The target is a lipocalin-like domain-containing protein from Actinomycetes.

Target sequence: MTIVGEWDVLIKTPIGSLVVTYAFSPDEDGLRGTATLNGETMSLRDISVDGDTVTWQQSVTKPMRLNLEFDVIVTGDQLNGHSRAGRLPRSKVTGTRRG

Starting antibody Fv, numbered sequentially along each chain: VH: QVQLVQSGAEVKKPGSSVKVSCKASGYTFTTDTTHWVRQAPGQGLEWIGYIFLADGDAEYNQKFKDKATITADESTNTAYMELSSLRSEDTAVYYCARVEFFRFYWGQGTLVTVSS VL: DIQMTQSPSTLSASVGDRVTITCSASSSVLFLHWYQQKPGKAPKLLIYTASNLESGVPARFSGSGSGTEFTLTISSLQPDDFATYYCHQSSSAPWTFGQGTKVEVK

A model of the two together, with the target as the first chain:
Amino acid sequence: MTIVGEWDVLIKTPIGSLVVTYAFSPDEDGLRGTATLNGETMSLRDISVDGDTVTWQQSVTKPMRLNLEFDVIVTGDQLNGHSRAGRLPRSKVTGTRRG
Amino acid sequence: QVQLVQSGAEVKKPGSSVKVSCKASGYTFTTDTTHWVRQAPGQGLEWIGYIFLADGDAEYNQKFKDKATITADESTNTAYMELSSLRSEDTAVYYCARVEFFRFYWGQGTLVTVSS
Amino acid sequence: DIQMTQSPSTLSASVGDRVTITCSASSSVLFLHWYQQKPGKAPKLLIYTASNLESGVPARFSGSGSGTEFTLTISSLQPDDFATYYCHQSSSAPWTFGQGTKVEVK
């Protein structure tokens, strides 16, 4: 329930930033989620919730093809954490729940 | 198309300060980074730092940490860089660059000349 | 800081020549870019992420390399290509540029 809803998320990387809309919803077997970037929507993989910690995986193709792993902590209407693409340095992730 | 327009050339005396502006058009400023780069006459390019308006983070090259202050005004889509305690070696063309990953948009440059 | 070293510093060439400029990084970089700069003008992006040609840049420009060694190639030099070229890494702060390579008329 803590991550359920829509989120405006900023991913701050050394090469720039991404503004992504995330939507998490209940599913029969847990959670499902989507990410919308530049008007394109894609499904999240392997969403896991452990207390306030939420992890998932996601693929992007722009600005380059990357498989991202997310690890965030949800505190009320805020989320904070990191994303990681393989062995690259982690990128800061911050988000605010859409009202 | 995104265009960056910088404020005009400045001639300053040593010890004074200058504030250079960089206004973007045709794009929302709130989610991108704006970087500042300088080029002394006949020299290469030096990165000064950047600002990300959405969370207020500015990051500086340590060389410029006590020289430059980078700010932004979201309502006017304008970034600013203030240089303090100017010295003759600060004479350079100062560029702003808006960066969205691999999309780079450069301002026309602002010449700051520091002389007695 | 990641130091970027270009070679050569100056290159004399004729129209039609194949021109090769190299860029060495002091540690591995993923996001390396090439710029062209003419006197009195801002840098112009040619190649992003080692090998991707920027829109509107002529196909005679190409980039290659990874890790610490990168190359910009102009397959057949044209009169418009006499300029200074810079490599640039944006993988980590501080962003760093090579010292530049001036391509001039032989």

All structures and outcomes described here are computational predictions of the binding interface, not measurements.

The first mutant combines heavy Tyr50Trp and Asp57Tyr in CDR-H2, and its predicted affinity is lower than that of the starting design. The replacements enlarge one aromatic side chain and exchange a carboxylate for another ring. Neither antibody is placed reliably on the target, so contacts cannot explain the decline.

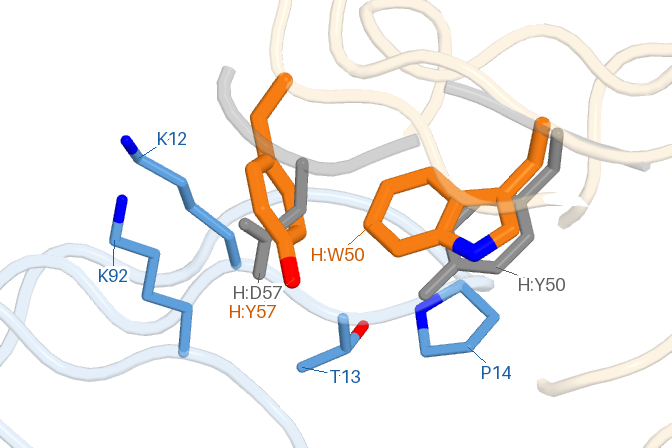
Heavy Tyr50Trp and Asp57Tyr near target Lys12, Thr13, Pro14 and Lys92, with the old binder overlaid on the new pose (old side chains gray, new orange, target blue). Only one of the repeated predictions is pictured each time, with dashes for its possible hydrogen bonds; the discussion ignores those that don't recur across predictions.

With light Phe31Tyr in CDR-L1, the modelled interface deteriorates. The replacement adds only a hydroxyl, making the ring tip more polar, but its surroundings are uncertain both before and after.

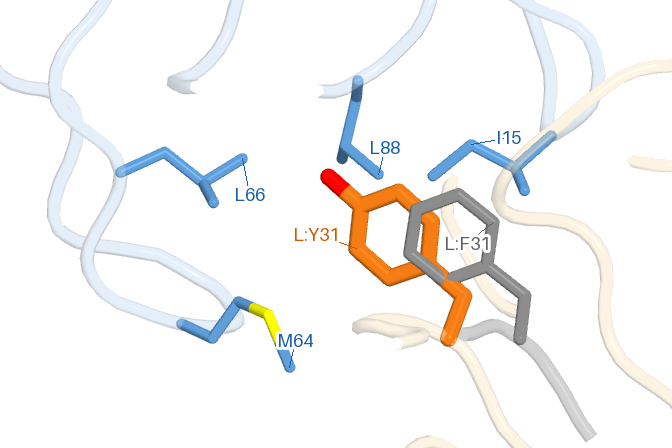
Light Phe31Tyr with target Ile15, Met64, Leu66 and Leu88.

Light Ser90Arg in CDR-L3 lowers predicted affinity. A small polar residue gives way to a long, positively charged one, and neither has a dependable target partner.

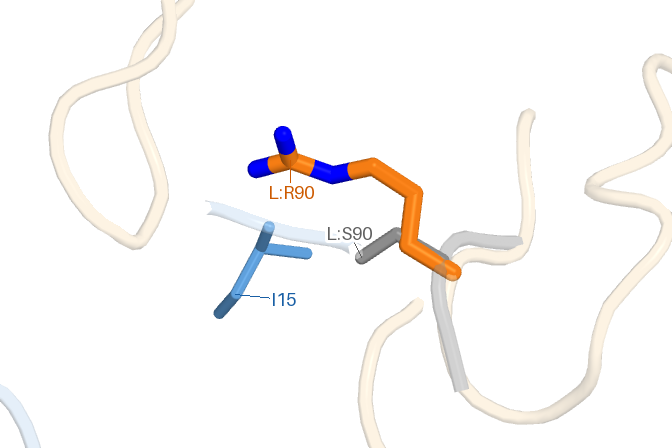
Light Ser90Arg beside target Ile15, with the old binder overlaid on the new pose.

Pairing heavy Tyr50Lys with Asp57Ser makes the modelled interface deteriorate. CDR-H2 loses a ring and shifts toward positive charge. The binding geometry remains unresolved, and the two effects cannot be separated.

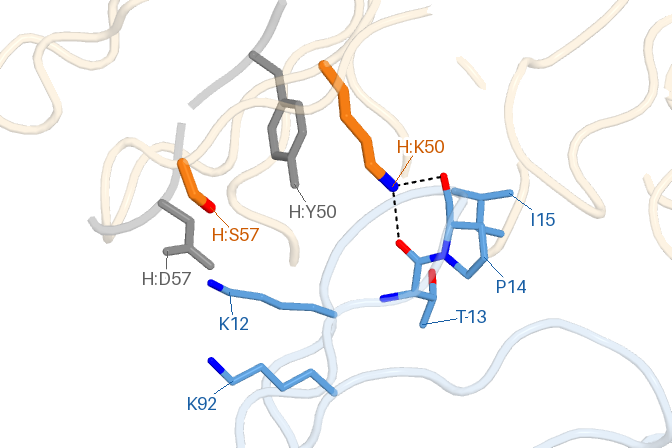
Heavy Tyr50Lys and Asp57Ser with target Lys12 through Ile15 and Lys92.

Predicted affinity is lower for heavy Phe101Pro in CDR-H3. Proline removes both the aromatic ring and the backbone NH while constraining the loop, although the models are too uncertain to show which change matters.

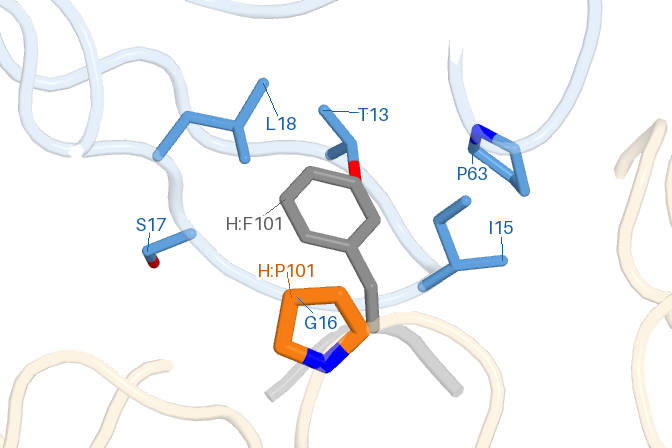
Heavy Phe101Pro among target Thr13, Ile15 through Leu18, and Pro63.

The mutant carrying heavy Phe101Ile and light Phe31Trp also has lower predicted affinity. Both positions stay hydrophobic, with a branched side chain in CDR-H3 and a larger ring in CDR-L1. No trustworthy contacts are available to account for the result.

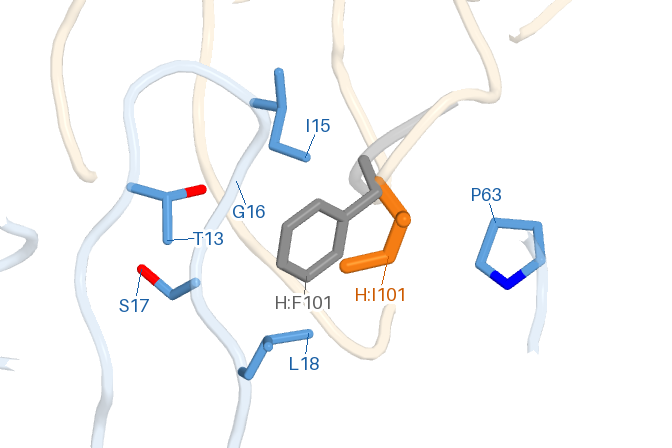
Heavy Phe101Ile among target Thr13, Ile15 through Leu18, and Pro63.

Heavy Thr34Met together with light Ser91Glu leaves predicted affinity about the same. A longer, less polar residue in CDR-H1 and a new carboxylate in CDR-L3 do not settle the antibody into a defined orientation.

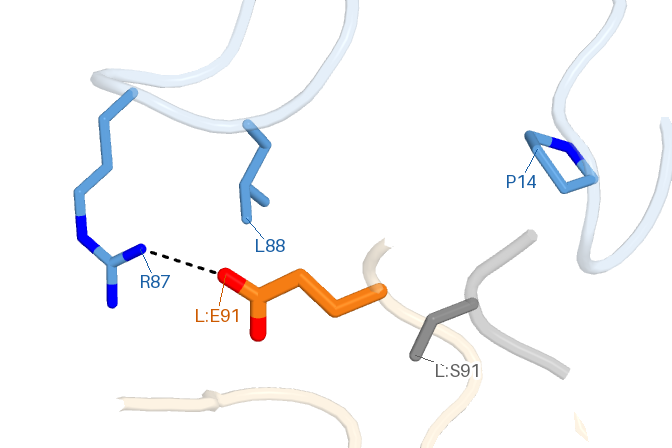
Light Ser91Glu with target Pro14, Arg87 and Leu88.

The modelled interface is essentially unchanged in quality by heavy Phe52Tyr. Placement on the target is uncertain with or without this CDR-H2 hydroxyl, and the starting design remains the running best.

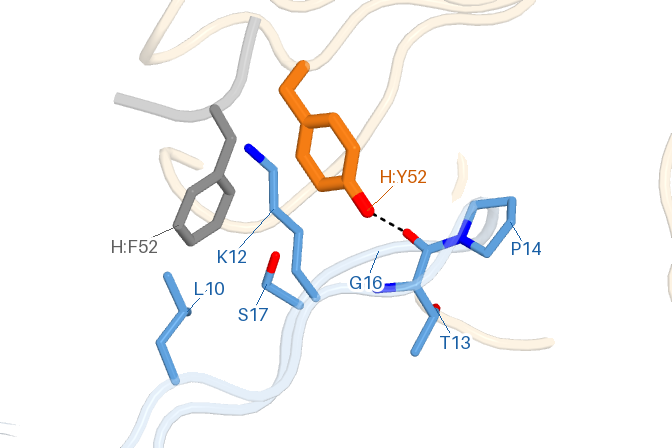
Heavy Phe52Tyr near target Leu10, Lys12, Thr13, Pro14, Gly16 and Ser17.

With light Ser91Asp in CDR-L3, the modelled interface improves, and this mutant becomes the running best. The antibody now adopts a well-defined pose, in which light Asp91 lies against target Leu88. A carboxylate is not an obvious partner for leucine, so this contact alone hardly explains the gain; the short side chain may instead favor a suitable loop conformation. The longer glutamate brings no comparable benefit, but it is tested only alongside heavy Thr34Met.

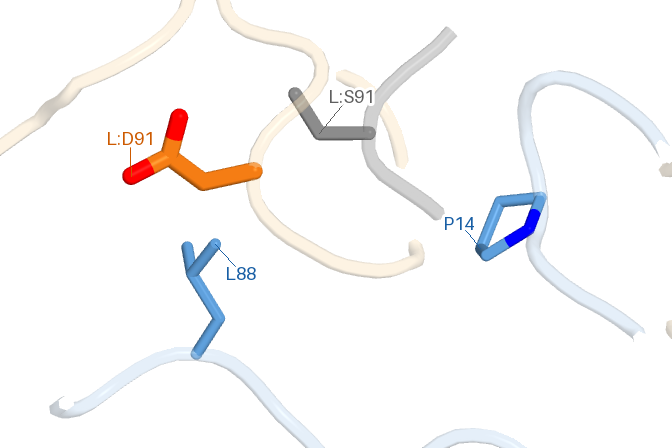
Light Ser91Asp with target Pro14 and Leu88.

On this background, heavy Tyr50Leu plus Asp55Asn gives much lower predicted affinity. In the running best, heavy Tyr50 rests on target Pro14 and heavy Asp55 forms a salt bridge with target Lys12. The mutant has no reliable pose. Leucine lacks the flat aromatic face that suits a proline ring, and asparagine keeps the shape of aspartate without its charge, so either replacement could be responsible.

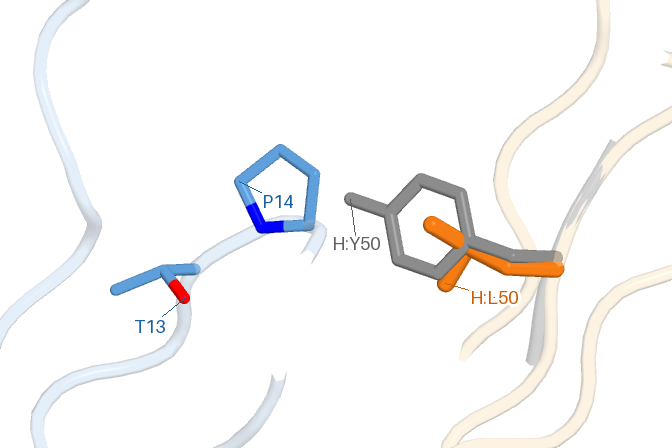
Heavy Tyr50Leu near target Thr13 and Pro14, with the mutant overlaid on the earlier design's pose.

The modelled interface deteriorates with heavy Phe102Arg. The original CDR-H3 phenylalanine sits against target Ile15 and Pro63, whereas the arginine mutant cannot be positioned with confidence. Both target residues are nonpolar and probably offer little compensation for burying a charged guanidinium group.

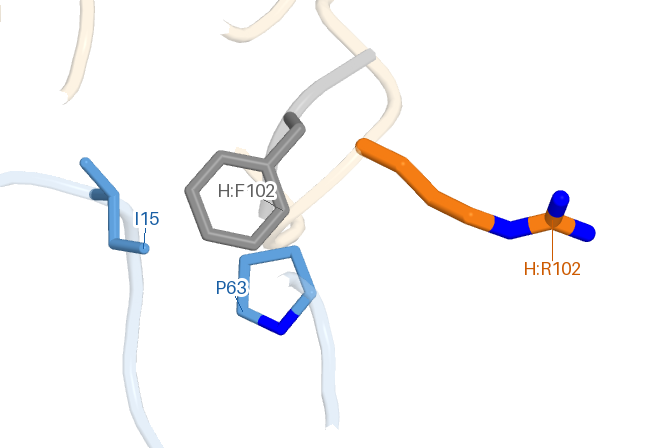
Heavy Phe102Arg with target Ile15 and Pro63.

Heavy His35Ser and Tyr50Asp together sharply lower predicted affinity. Both original residues engage target Pro14: heavy His35 in CDR-H1 hydrogen-bonds to its backbone, and heavy Tyr50 packs against it. The defined binding mode disappears in the mutant. Serine is plausibly too short to preserve the hydrogen bond, while aspartate puts a charge where a ring covers nonpolar surface.

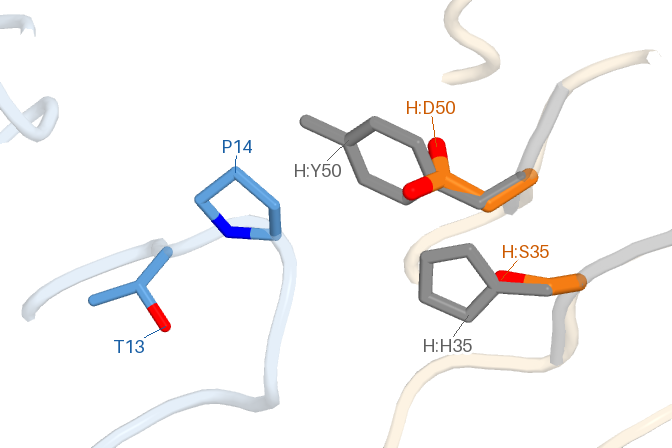
Heavy His35Ser and Tyr50Asp near target Thr13 and Pro14, with the mutant overlaid on the earlier design's pose.

When heavy Phe52Glu is combined with Asp57Asn, the modelled interface deteriorates severely. Beforehand, heavy Phe52 lies along target Lys12 and Thr13, and heavy Asp57 makes a second salt bridge to that lysine; afterward, no contacts can be assigned reliably. The net charge of CDR-H2 is preserved, which suggests that the exact position of the carboxylate, the aromatic packing or both matter more than overall charge.

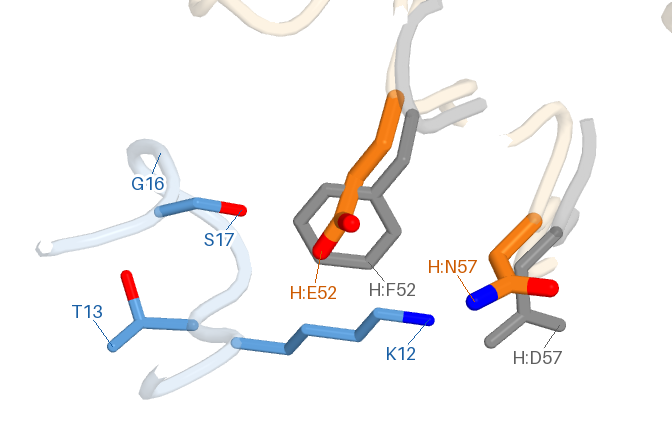
Heavy Phe52Glu and Asp57Asn near target Lys12, Thr13, Gly16 and Ser17, with the mutant overlaid on the earlier design's pose.

Heavy Phe52Tyr with light Thr49Leu gives higher predicted affinity, and both replacements join light Asp91 in the running best. Heavy Tyr52 keeps the contact with target Lys12, reaches target Gly16, and trades packing against target Thr13 for a hydrogen bond to its backbone. In CDR-L2, light Leu49 contacts target Pro63, whereas the threonine contacts target Met64. Heavy Phe101 also gains a contact with target Gly16.

The added hydrogen bond and the nonpolar pairing of leucine with proline are both plausible contributors. Heavy Phe52Tyr alone is neutral in the starting design, but that background lacks light Asp91 and a defined pose, so the comparison does not establish that light Leu49 is responsible.

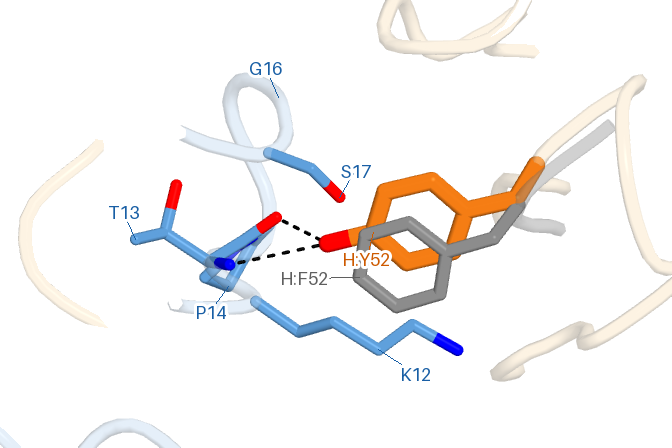
Heavy Phe52Tyr with target Lys12, Thr13, Pro14, Gly16 and Ser17.

Predicted affinity is far lower for the combination of heavy Tyr52Glu and light Leu30Val. In the running best, heavy Tyr52 touches target Lys12 and Gly16 and bonds to the target Thr13 backbone, while light Leu30 in CDR-L1 meets target Leu88. The mutant's orientation is no longer dependable. Glutamate cannot reproduce the ring's packing surface, and the shorter valine may not reach its partner. Both mutants with glutamate at heavy position 52 fare very poorly despite the nearby target lysine, although each carries a second replacement.

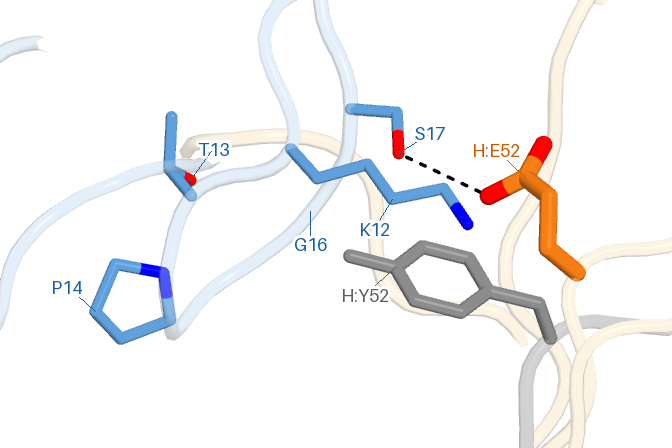
Heavy Tyr52Glu with target Lys12, Thr13, Pro14, Gly16 and Ser17.

With heavy Tyr50Phe and Ala54Val, the modelled interface improves greatly, and both are carried into the running best. Heavy Phe50 still rests on target Pro14, so that contact does not require the hydroxyl. Heavy Ala54 has no consistent target partner, but the larger valine reaches target Leu10 and Ser17. Nearby, heavy Thr33 and His35 gain packing against target Pro14, and heavy Tyr52 exchanges its hydrogen bond to the target Thr13 backbone for packing against that residue.

The gain probably reflects a broader nonpolar contact and a closer fit around the proline, though it cannot be divided between the two replacements. It also shows that a design can advance while losing a hydrogen bond.

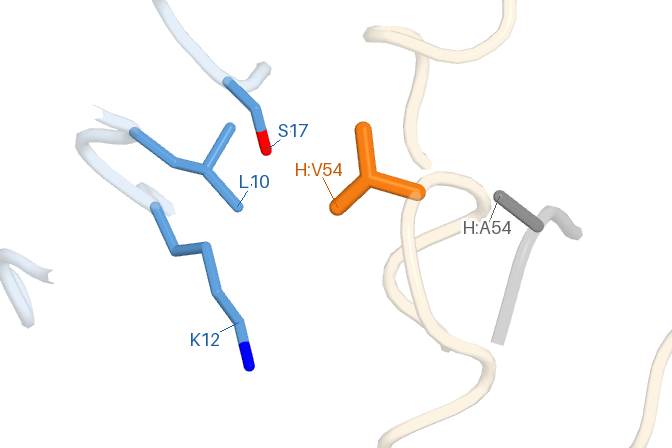
Heavy Ala54Val with target Leu10, Lys12 and Ser17.

Heavy Tyr52Phe combined with Phe101Leu yields much lower predicted affinity. Heavy Phe52 retains the tyrosine's contacts with target Lys12 and Thr13. Heavy Leu101 keeps both the packing and the main-chain hydrogen bond with target Ile15, but loses the ring's contacts with target Gly16, Ser17 and Leu18. Elsewhere, heavy Val54 parts from target Leu10 and Ser17, and heavy Asp55 no longer packs against target Lys12; a new contact between light Leu49 and target Met64 does not compensate. Reduced coverage by the smaller leucine is a plausible cause, but a role for the missing hydroxyl cannot be excluded.

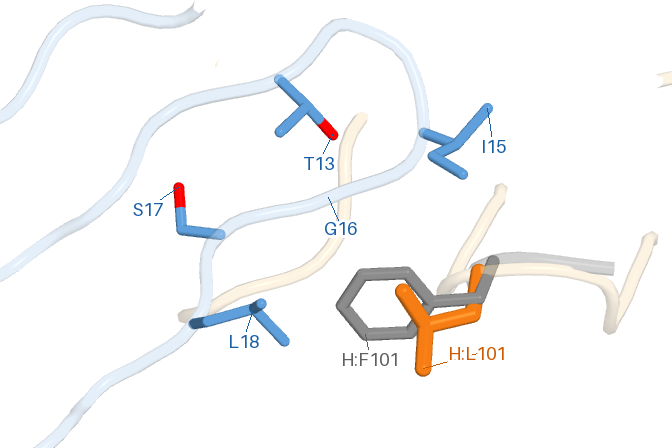
Heavy Phe101Leu with target Thr13 and Ile15 through Leu18.

The best design overall carries heavy Tyr50Phe, Phe52Tyr and Ala54Val with light Thr49Leu and Ser91Asp. Its interface is confidently modelled, and its predicted affinity is far higher than that of the starting antibody.

Final sequence: VH: QVQLVQSGAEVKKPGSSVKVSCKASGYTFTTDTTHWVRQAPGQGLEWIGFIYLVDGDAEYNQKFKDKATITADESTNTAYMELSSLRSEDTAVYYCARVEFFRFYWGQGTLVTVSS VL: DIQMTQSPSTLSASVGDRVTITCSASSSVLFLHWYQQKPGKAPKLLIYLASNLESGVPARFSGSGSGTEFTLTISSLQPDDFATYYCHQSDSAPWTFGQGTKVEVK

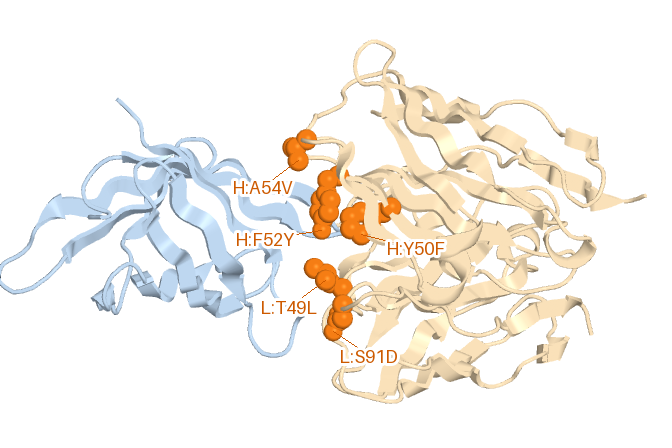
The final complex, with the target pale blue, the binder pale orange and side chains that differ from the start as orange spheres.

The predictions favor a binder that surrounds the target's Pro14 and Ile15 loop with aromatic and other nonpolar side chains. Heavy Phe50 and light Trp95 cover the proline, while heavy Thr33 and His35 hydrogen-bond to its backbone. Heavy Val99, Phe101 and Phe102 join light Trp95 around the isoleucine, and main-chain hydrogen bonds link heavy Phe101 to target Ile15 and heavy Thr31 to target Ser17. Beside this core, the favored arrangement gives target Lys12 two carboxylates, heavy Asp55 and Asp57, and an aromatic neighbor, heavy Tyr52, with a small branched residue at heavy position 54 reaching target Leu10. On the light chain, it places hydrophobic Leu30, Phe31 and Leu49 against the patch formed by target Pro63, Met64 and Leu88, and aspartate at light position 91, the only replacement that helps in isolation.

The predictions disfavor arginine at heavy position 102 or light position 90, proline at heavy position 101, and tyrosine at light position 31. Less certainly, because the evidence comes from paired replacements, they also argue against removing the rings at heavy positions 50, 52 and 101, shortening heavy His35, or neutralizing the aspartates that meet target Lys12.